Student: What surface does this nanobody cover on its target, an HTH hxlR-type domain-containing protein from Pseudomonas?

The target sequence, possibly a single domain: MTEEHSFNDTGECHQDTAECQRVRETLARVGDKWSVLIIMRLADAPHRFNELRRVIGGISPRILTLTLRGLERDGLITRTAYDTVPPSVEYKITELGLSLKQAVILLGKWAIDNQEPVHKARELFYKRDPANKAE

The starting nanobody: QVQLQESGGGLVQAGGSLRLSCAASGSRFSLLDLGWYRQAPGKEREFVAAITSEGSTKYADSVKGRFTISRDNAKNTVYLQMNSLKPEDTAVYYCAVILLALNIALYWGQGTQVTVSS

Folding the sequences together gives this model.
Amino acid sequence: MTEEHSFNDTGECHQDTAECQRVRETLARVGDKWSVLIIMRLADAPHRFNELRRVIGGISPRILTLTLRGLERDGLITRTAYDTVPPSVEYKITELGLSLKQAVILLGKWAIDNQEPVHKARELFYKRDPANKAE
Amino acid sequence: QVQLQESGGGLVQAGGSLRLSCAASGSRFSLLDLGWYRQAPGKEREFVAAITSEGSTKYADSVKGRFTISRDNAKNTVYLQMNSLKPEDTAVYYCAVILLALNIALYWGQGTQVTVSS
């Protein structure tokens, strides 16, 4: 029987290090700015590559290509090529990608709801030790 | 936790003006970045305007020069002044709290209908 994917107090995954690694990689998507932006825009509508560049803004074609490939690899989006003249490619969010969007929204709401206490904590941190401002 | 309530929508003739208001509660308003979105029937919700906590503004190309976003931190309210209205501006208008770092709207109001007749 394979052990369920879990974290314990020591940070160990019982008996399935590869499964724990996959969860860590999925969580890293939530922290990746470009992945999140692509997921959010594709949740609004399917898009072609250049439309996606335009609606996101500030992303290079190279970074967009790499990020789209990673999201497709992870099953969060699909890529469909249409046999048109000229050929067209469309990206669409999957049900799995929509479920990850909900987690992103919850983290964003936490960040908004907690701006003031985080700000106050940062002020105290830098008052205790002015050397911390060197970053 | 943030709650948003829009008001000021209605019916107006083309070329007319409306001012939308959005009252916010449940968080420190002065720290929020806020925006307006709209959704016409059968269409996707689209960005209209945003204003940062520092007062910087951004507009969709389709409304630039006609719409003005502003905020009054003393009243916890963001406004959208809409001038030179066109029938294509007909939509439900939504106020939103935005996480600008990720360009995501996180909290939404219930919306207010704007109808522009020719």

Tutor: It covers a helical surface with nonpolar target residues such as Val36, Met40, Ile105 and Ile112, and charged ones such as Arg41, Asp113 and Glu116, mainly using CDR3 and CDR1. Numbering runs sequentially along each chain, not by an antibody scheme. All structures and outcomes here are computed predictions, untested by experiment.

Student: Is predicted binding worse or better with Leu31Phe/Ile104Phe/Leu106Met in the nanobody?

Tutor: Better, and this mutant becomes the reference. In CDR1, Phe31 extends leucine's contact with target Gln115 to Glu116 and His119. In CDR3, Phe104 adds target Ile105 to Met40, while Met106 keeps target Lys109 and Ile112 but leaves Ile105 and Gly108. Binder Leu99 also settles against target Gly108 and Ile112. Broader aromatic coverage may help, but no substitution can take individual credit.

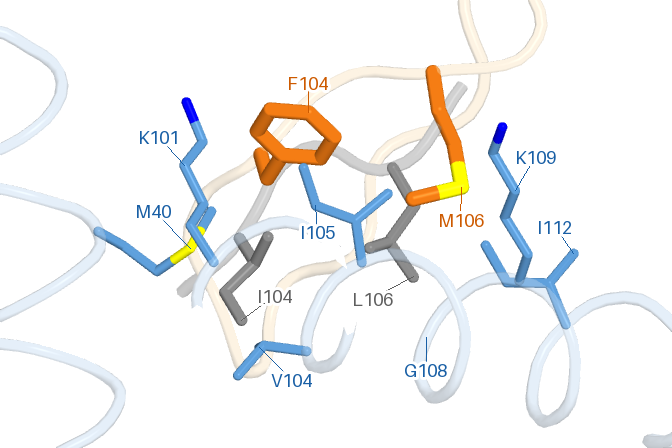
Leu106Met and Ile104Phe near target Met40, Ile105 and Ile112, with old side chains gray, new ones orange and target residues blue. The close-ups each come from a single predicted structure, whose polar contacts are dashed; some don't hold up in repeat predictions, and the text doesn't count them.

Student: Comment on whether Phe31Tyr/Leu102Trp favours or disfavours binding in the model.

Tutor: It favours binding, so both substitutions carry forward. In CDR3, Leu102 touched target Met40 and Val104; Trp102 also reaches Val36 and Gly108. A broad ring plausibly suits this nonpolar patch, where glycine leaves room. Tyr31 keeps phenylalanine's partners and adds a backbone hydrogen bond to target Gln115. Binder Met106 regains target Ile105 and Gly108, while Leu99 loses Gly108.

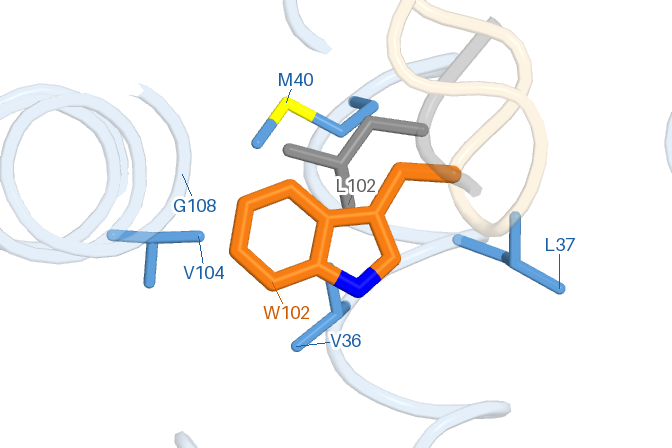
Leu102Trp beside target Val36, Met40, Val104 and Gly108.

Student: Would you expect Phe104Thr to help the binder engage the target?

Tutor: Yes, it should help, and this is the new reference. Phe104 lay against target Met40, Lys101 and Ile105; Thr104 instead hydrogen-bonds to target Arg41. Although binder Met106 also loses target Lys109, a small polar side chain apparently serves better here than a bulky ring.

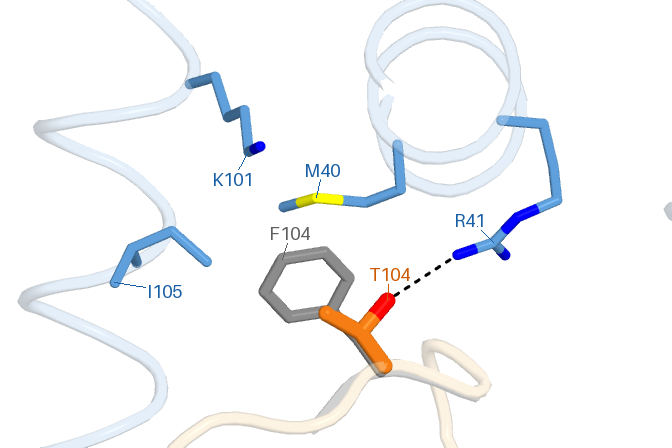
Phe104Thr with target Met40, Arg41, Lys101 and Ile105.

Student: Does Tyr31Leu/Trp102Leu make modelled binding worse or better?

Tutor: Worse, so the reference stays. Leu31 loses target His119. Leu102 retains target Val36 but gives up Met40, Val104 and Gly108. Both positions keep the reference's backbone hydrogen bonds, 31 to target Gln115 and 102 to Arg41, which suggests that the cost lies in lost ring coverage.

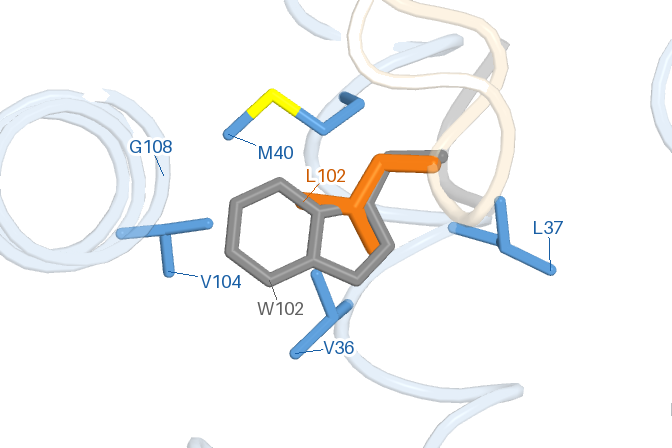
Trp102Leu against target Val36, Met40, Val104 and Gly108.

Student: Do the predictions favour or disfavour Leu32Asp/Met106Val/Tyr107Leu?

Tutor: They strongly disfavour it, and yield no reliable complex. In the reference, CDR1's Leu32 grazes target Ile112 and Gln115, Met106 covers target Ile105, Gly108 and Ile112, and CDR3's Tyr107 leans on target Lys109 and hydrogen-bonds to Asp113. Aspartate brings charge near a nonpolar surface, valine has less reach, and leucine lacks the hydroxyl. Any of these could be responsible.

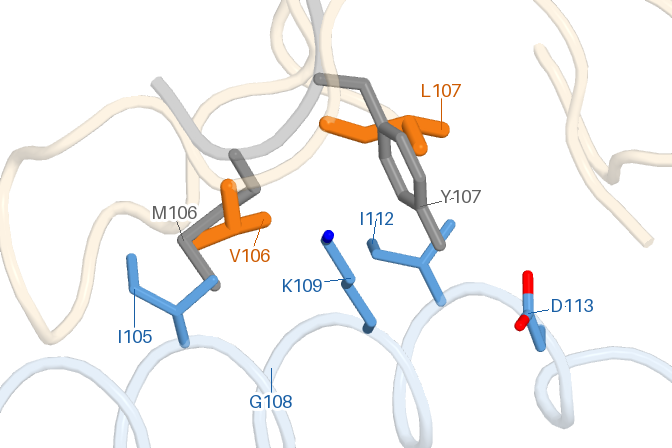
Met106Val and Tyr107Leu near target Ile105, Lys109, Ile112 and Asp113.

Student: Should Arg28Asn/Leu99Arg/Thr104Asp help engagement?

Tutor: No, it is predicted to hinder it severely, leaving the binder's placement uncertain. The mutant replaces CDR1's Arg28, which forms a salt bridge with target Glu116, along with Leu99 on target Ile112 and Thr104 bonded to target Arg41. Arginine seems a poor partner for isoleucine, but the effects cannot be separated.

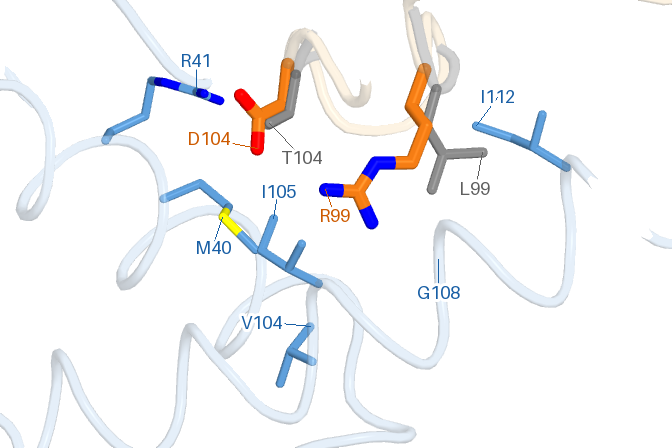
Leu99Arg and Thr104Asp laid onto the reference pose, near target Met40, Arg41 and Ile112.

Student: Is binding computed to be worse or better with Arg28Ser?

Tutor: Neither; it is about unchanged, and the reference keeps arginine. Ser28 still touches target Glu116 and replaces the salt bridge with a hydrogen bond. The charge pairing seems dispensable, perhaps because water competes for it.

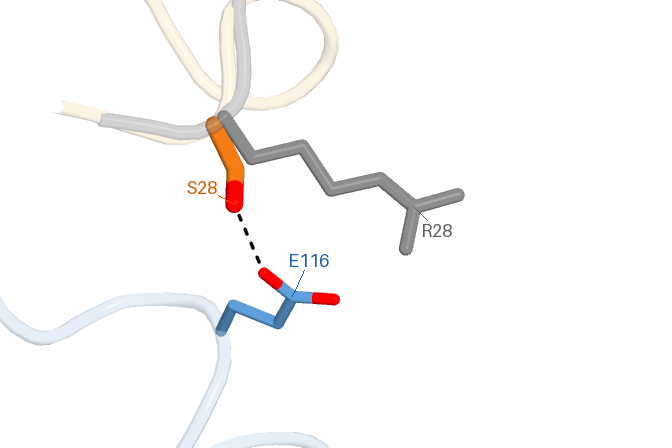
Arg28Ser next to target Glu116.

Student: Comment on whether Arg28Ser/Tyr31Phe favours or disfavours predicted binding.

Tutor: It does neither. Here Ser28 touches target Glu116 without even a hydrogen bond. Phe31 preserves tyrosine's contacts with target Gln115, Glu116 and His119, including the backbone bond. Neither the arginine's charge nor the tyrosine's hydroxyl appears necessary.

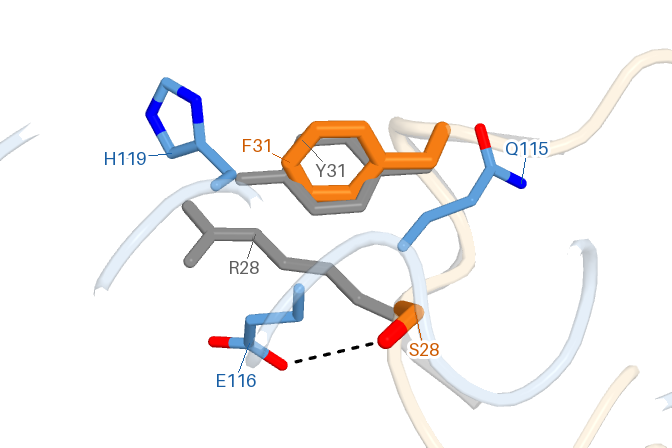
Tyr31Phe and Arg28Ser with target Gln115, Glu116 and His119.

Student: Would you expect Leu99Glu/Trp102Asn/Asn103Asp to help?

Tutor: No, it should greatly hinder engagement, and no dependable pose emerges. Polar groups replace Leu99, which meets target Ile112, and Trp102, which covers the patch around target Met40. That probably sacrifices hydrophobic burial. Asn103 in CDR3 bonds to target Arg41 through the backbone, and the part its replacement plays is unclear from this mutant.

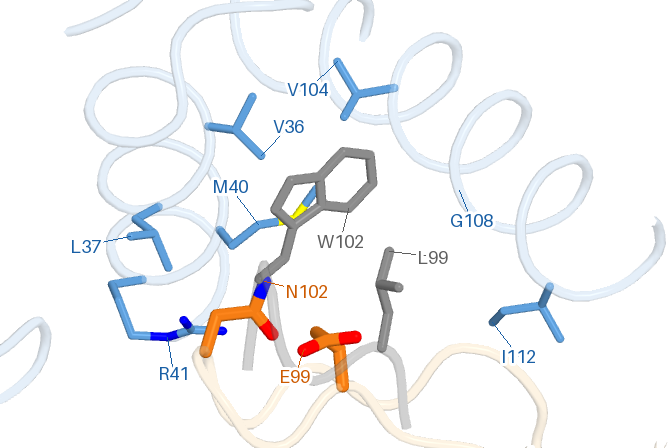
Trp102Asn and Leu99Glu laid onto the reference pose, near target Val36, Met40, Val104 and Ile112.

Student: Is predicted binding worse or better with Tyr31Phe alone?

Tutor: Neither; it is much the same. The ring still meets target Gln115, Glu116 and His119, though the backbone bond to Gln115 is absent this time. Since the two rings perform alike, the earlier gain from Phe31Tyr/Leu102Trp probably came from tryptophan.

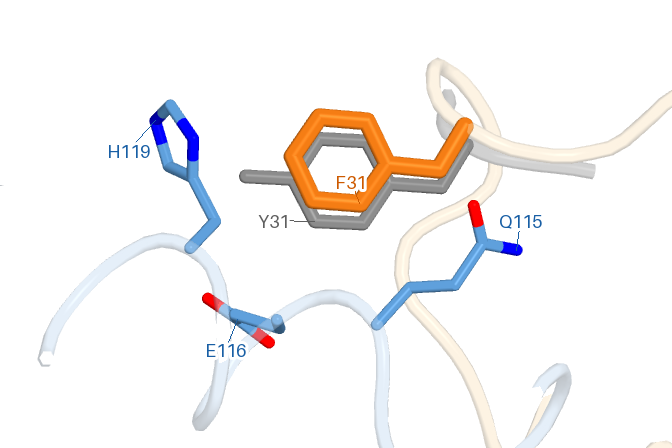
Tyr31Phe beside target Gln115, Glu116 and His119.

Student: Does the model favour or disfavour Trp102Gly?

Tutor: It strongly disfavours it, and cannot place the binder with confidence. Glycine removes the whole side chain that covered target Val36, Met40, Val104 and Gly108, and may also loosen the loop. This single substitution points to Trp102 as an anchor.

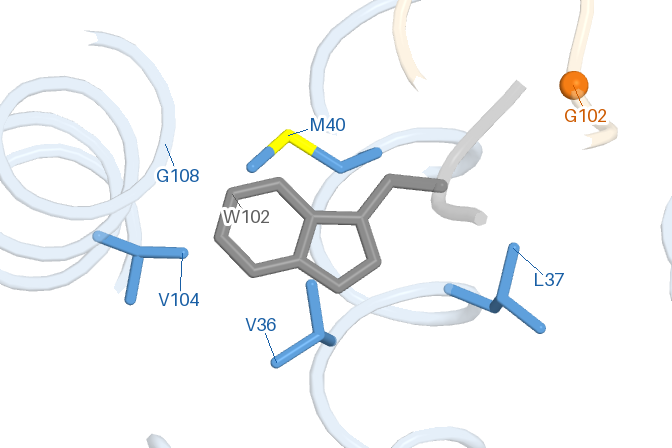
Trp102Gly laid onto the reference pose, facing target Val36, Met40, Val104 and Gly108.

Student: Would you expect Tyr31Phe/Trp102Gly to aid engagement?

Tutor: No, it should hinder it badly. Phe31 keeps the usual ring contacts without the backbone bond, but Gly102 only brushes target Leu37 and Arg41. Binder Thr104 trades its bond to Arg41 for contact with target Met40. Because Tyr31Phe alone is neutral, losing tryptophan is the likely cause.

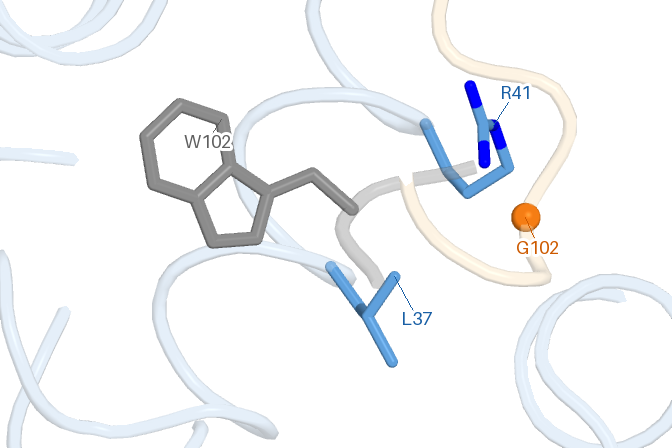
Trp102Gly with the old binder laid onto the new pose, near target Leu37 and Arg41.

Student: Is modelled binding worse or better with Tyr31Phe/Asn103Asp?

Tutor: Neither; it is roughly level. Phe31 keeps all of tyrosine's contacts, and Asp103 holds the same backbone hydrogen bond to target Arg41 as asparagine. The added negative charge brings no evident benefit. This tolerance suggests that Leu99Glu/Trp102Asn/Asn103Asp suffered mainly at positions 99 and 102.

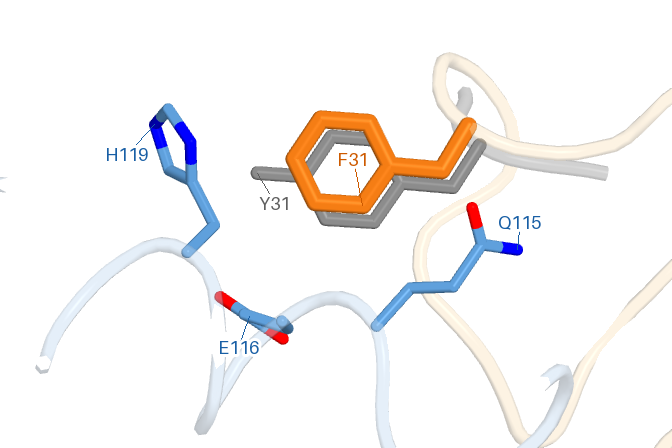
Tyr31Phe among target Gln115, Glu116 and His119.

Student: Comment on whether Leu99Gln favours or disfavours computed binding.

Tutor: It disfavours it sharply. Leucine rested against target Ile112, whereas glutamine only skims Gly108, Ala111 and Ile112. Binder Tyr31 also loses its backbone bond to target Gln115. An amide is probably ill suited to this nonpolar spot, which fits the poor predictions for mutants carrying arginine or glutamate there.

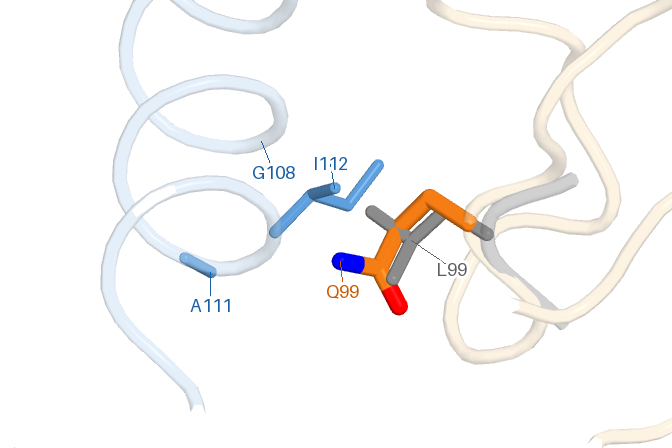
Leu99Gln near target Gly108, Ala111 and Ile112.

Student: Should Tyr31Phe/Trp102Ile/Asn103Gly help the binder engage?

Tutor: No, it is expected to hinder engagement. Ile102 reaches target Val36 and Met40 but misses Val104 and Gly108. Positions 102 and 103 keep their backbone bonds to target Arg41, and Phe31 keeps its ring contacts but not its backbone bond. Binder Leu99 loses target Ile112, Thr104 swaps Arg41 for Met40, and Met106 gains Lys109. Isoleucine seems too small, like leucine, although a more flexible Gly103 could contribute.

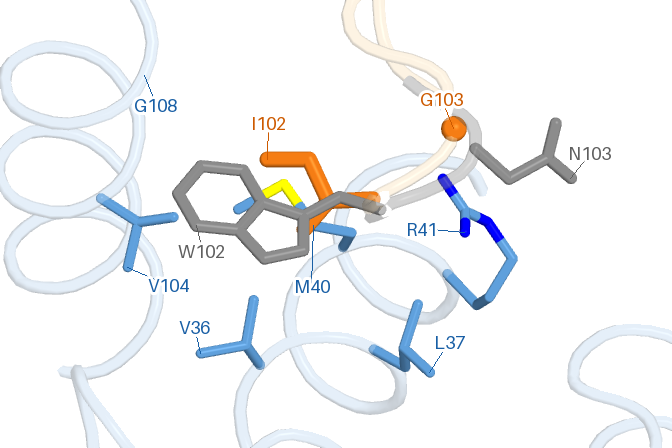
Trp102Ile and Asn103Gly with target Val36, Met40, Arg41, Val104 and Gly108.

Student: Is predicted binding worse or better with Leu100Lys?

Tutor: Neither; it is essentially unchanged. Neither side chain makes lasting contact with the target at this CDR3 position, which presumably explains why a charge is tolerated right beside the sensitive Leu99.

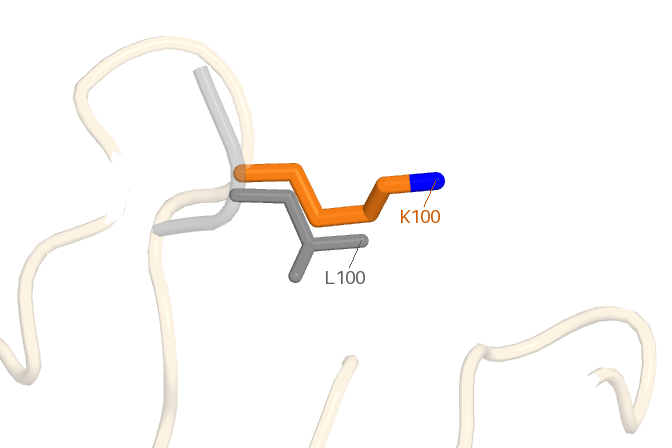
Leu100Lys, with no target residue near enough to be drawn.

Student: Which design comes out best overall?

Tutor: The reference reached with Phe104Thr, which differs from the start by Leu31Tyr/Leu102Trp/Ile104Thr/Leu106Met. It is predicted to bind far better than the starting nanobody, with moderate confidence in its interface.

Its sequence: QVQLQESGGGLVQAGGSLRLSCAASGSRFSYLDLGWYRQAPGKEREFVAAITSEGSTKYADSVKGRFTISRDNAKNTVYLQMNSLKPEDTAVYYCAVILLAWNTAMYWGQGTQVTVSS

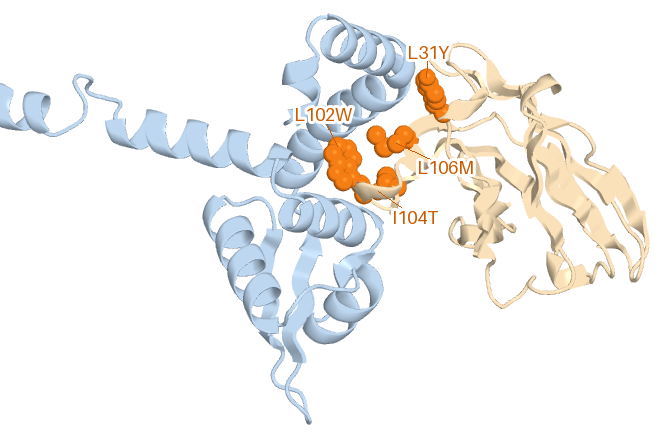
The whole final complex, with the target pale blue, the binder pale orange and side chains that differ from the start as orange spheres.

Student: So what does this target want from a binder?

Tutor: Above all, the predictions favour hydrophobic coverage from CDR3: tryptophan at 102 across target Val36, Met40, Val104 and Gly108, and leucine at 99 against target Ile112. They prefer threonine to phenylalanine at binder position 104, where it can bond to target Arg41. At 31, tyrosine and phenylalanine serve equally along target Gln115, Glu116 and His119.

Binder Val97 and Met106 add nonpolar contact around target Ile112, and Tyr107 bonds to target Asp113, though none is tested alone. Binder positions 28, 100 and 103 accept serine, lysine and aspartate respectively, without predicted gain. The changes to avoid, going by these predictions, are a smaller side chain at 102, a polar or charged one at 99, and the combination Leu32Asp/Met106Val/Tyr107Leu.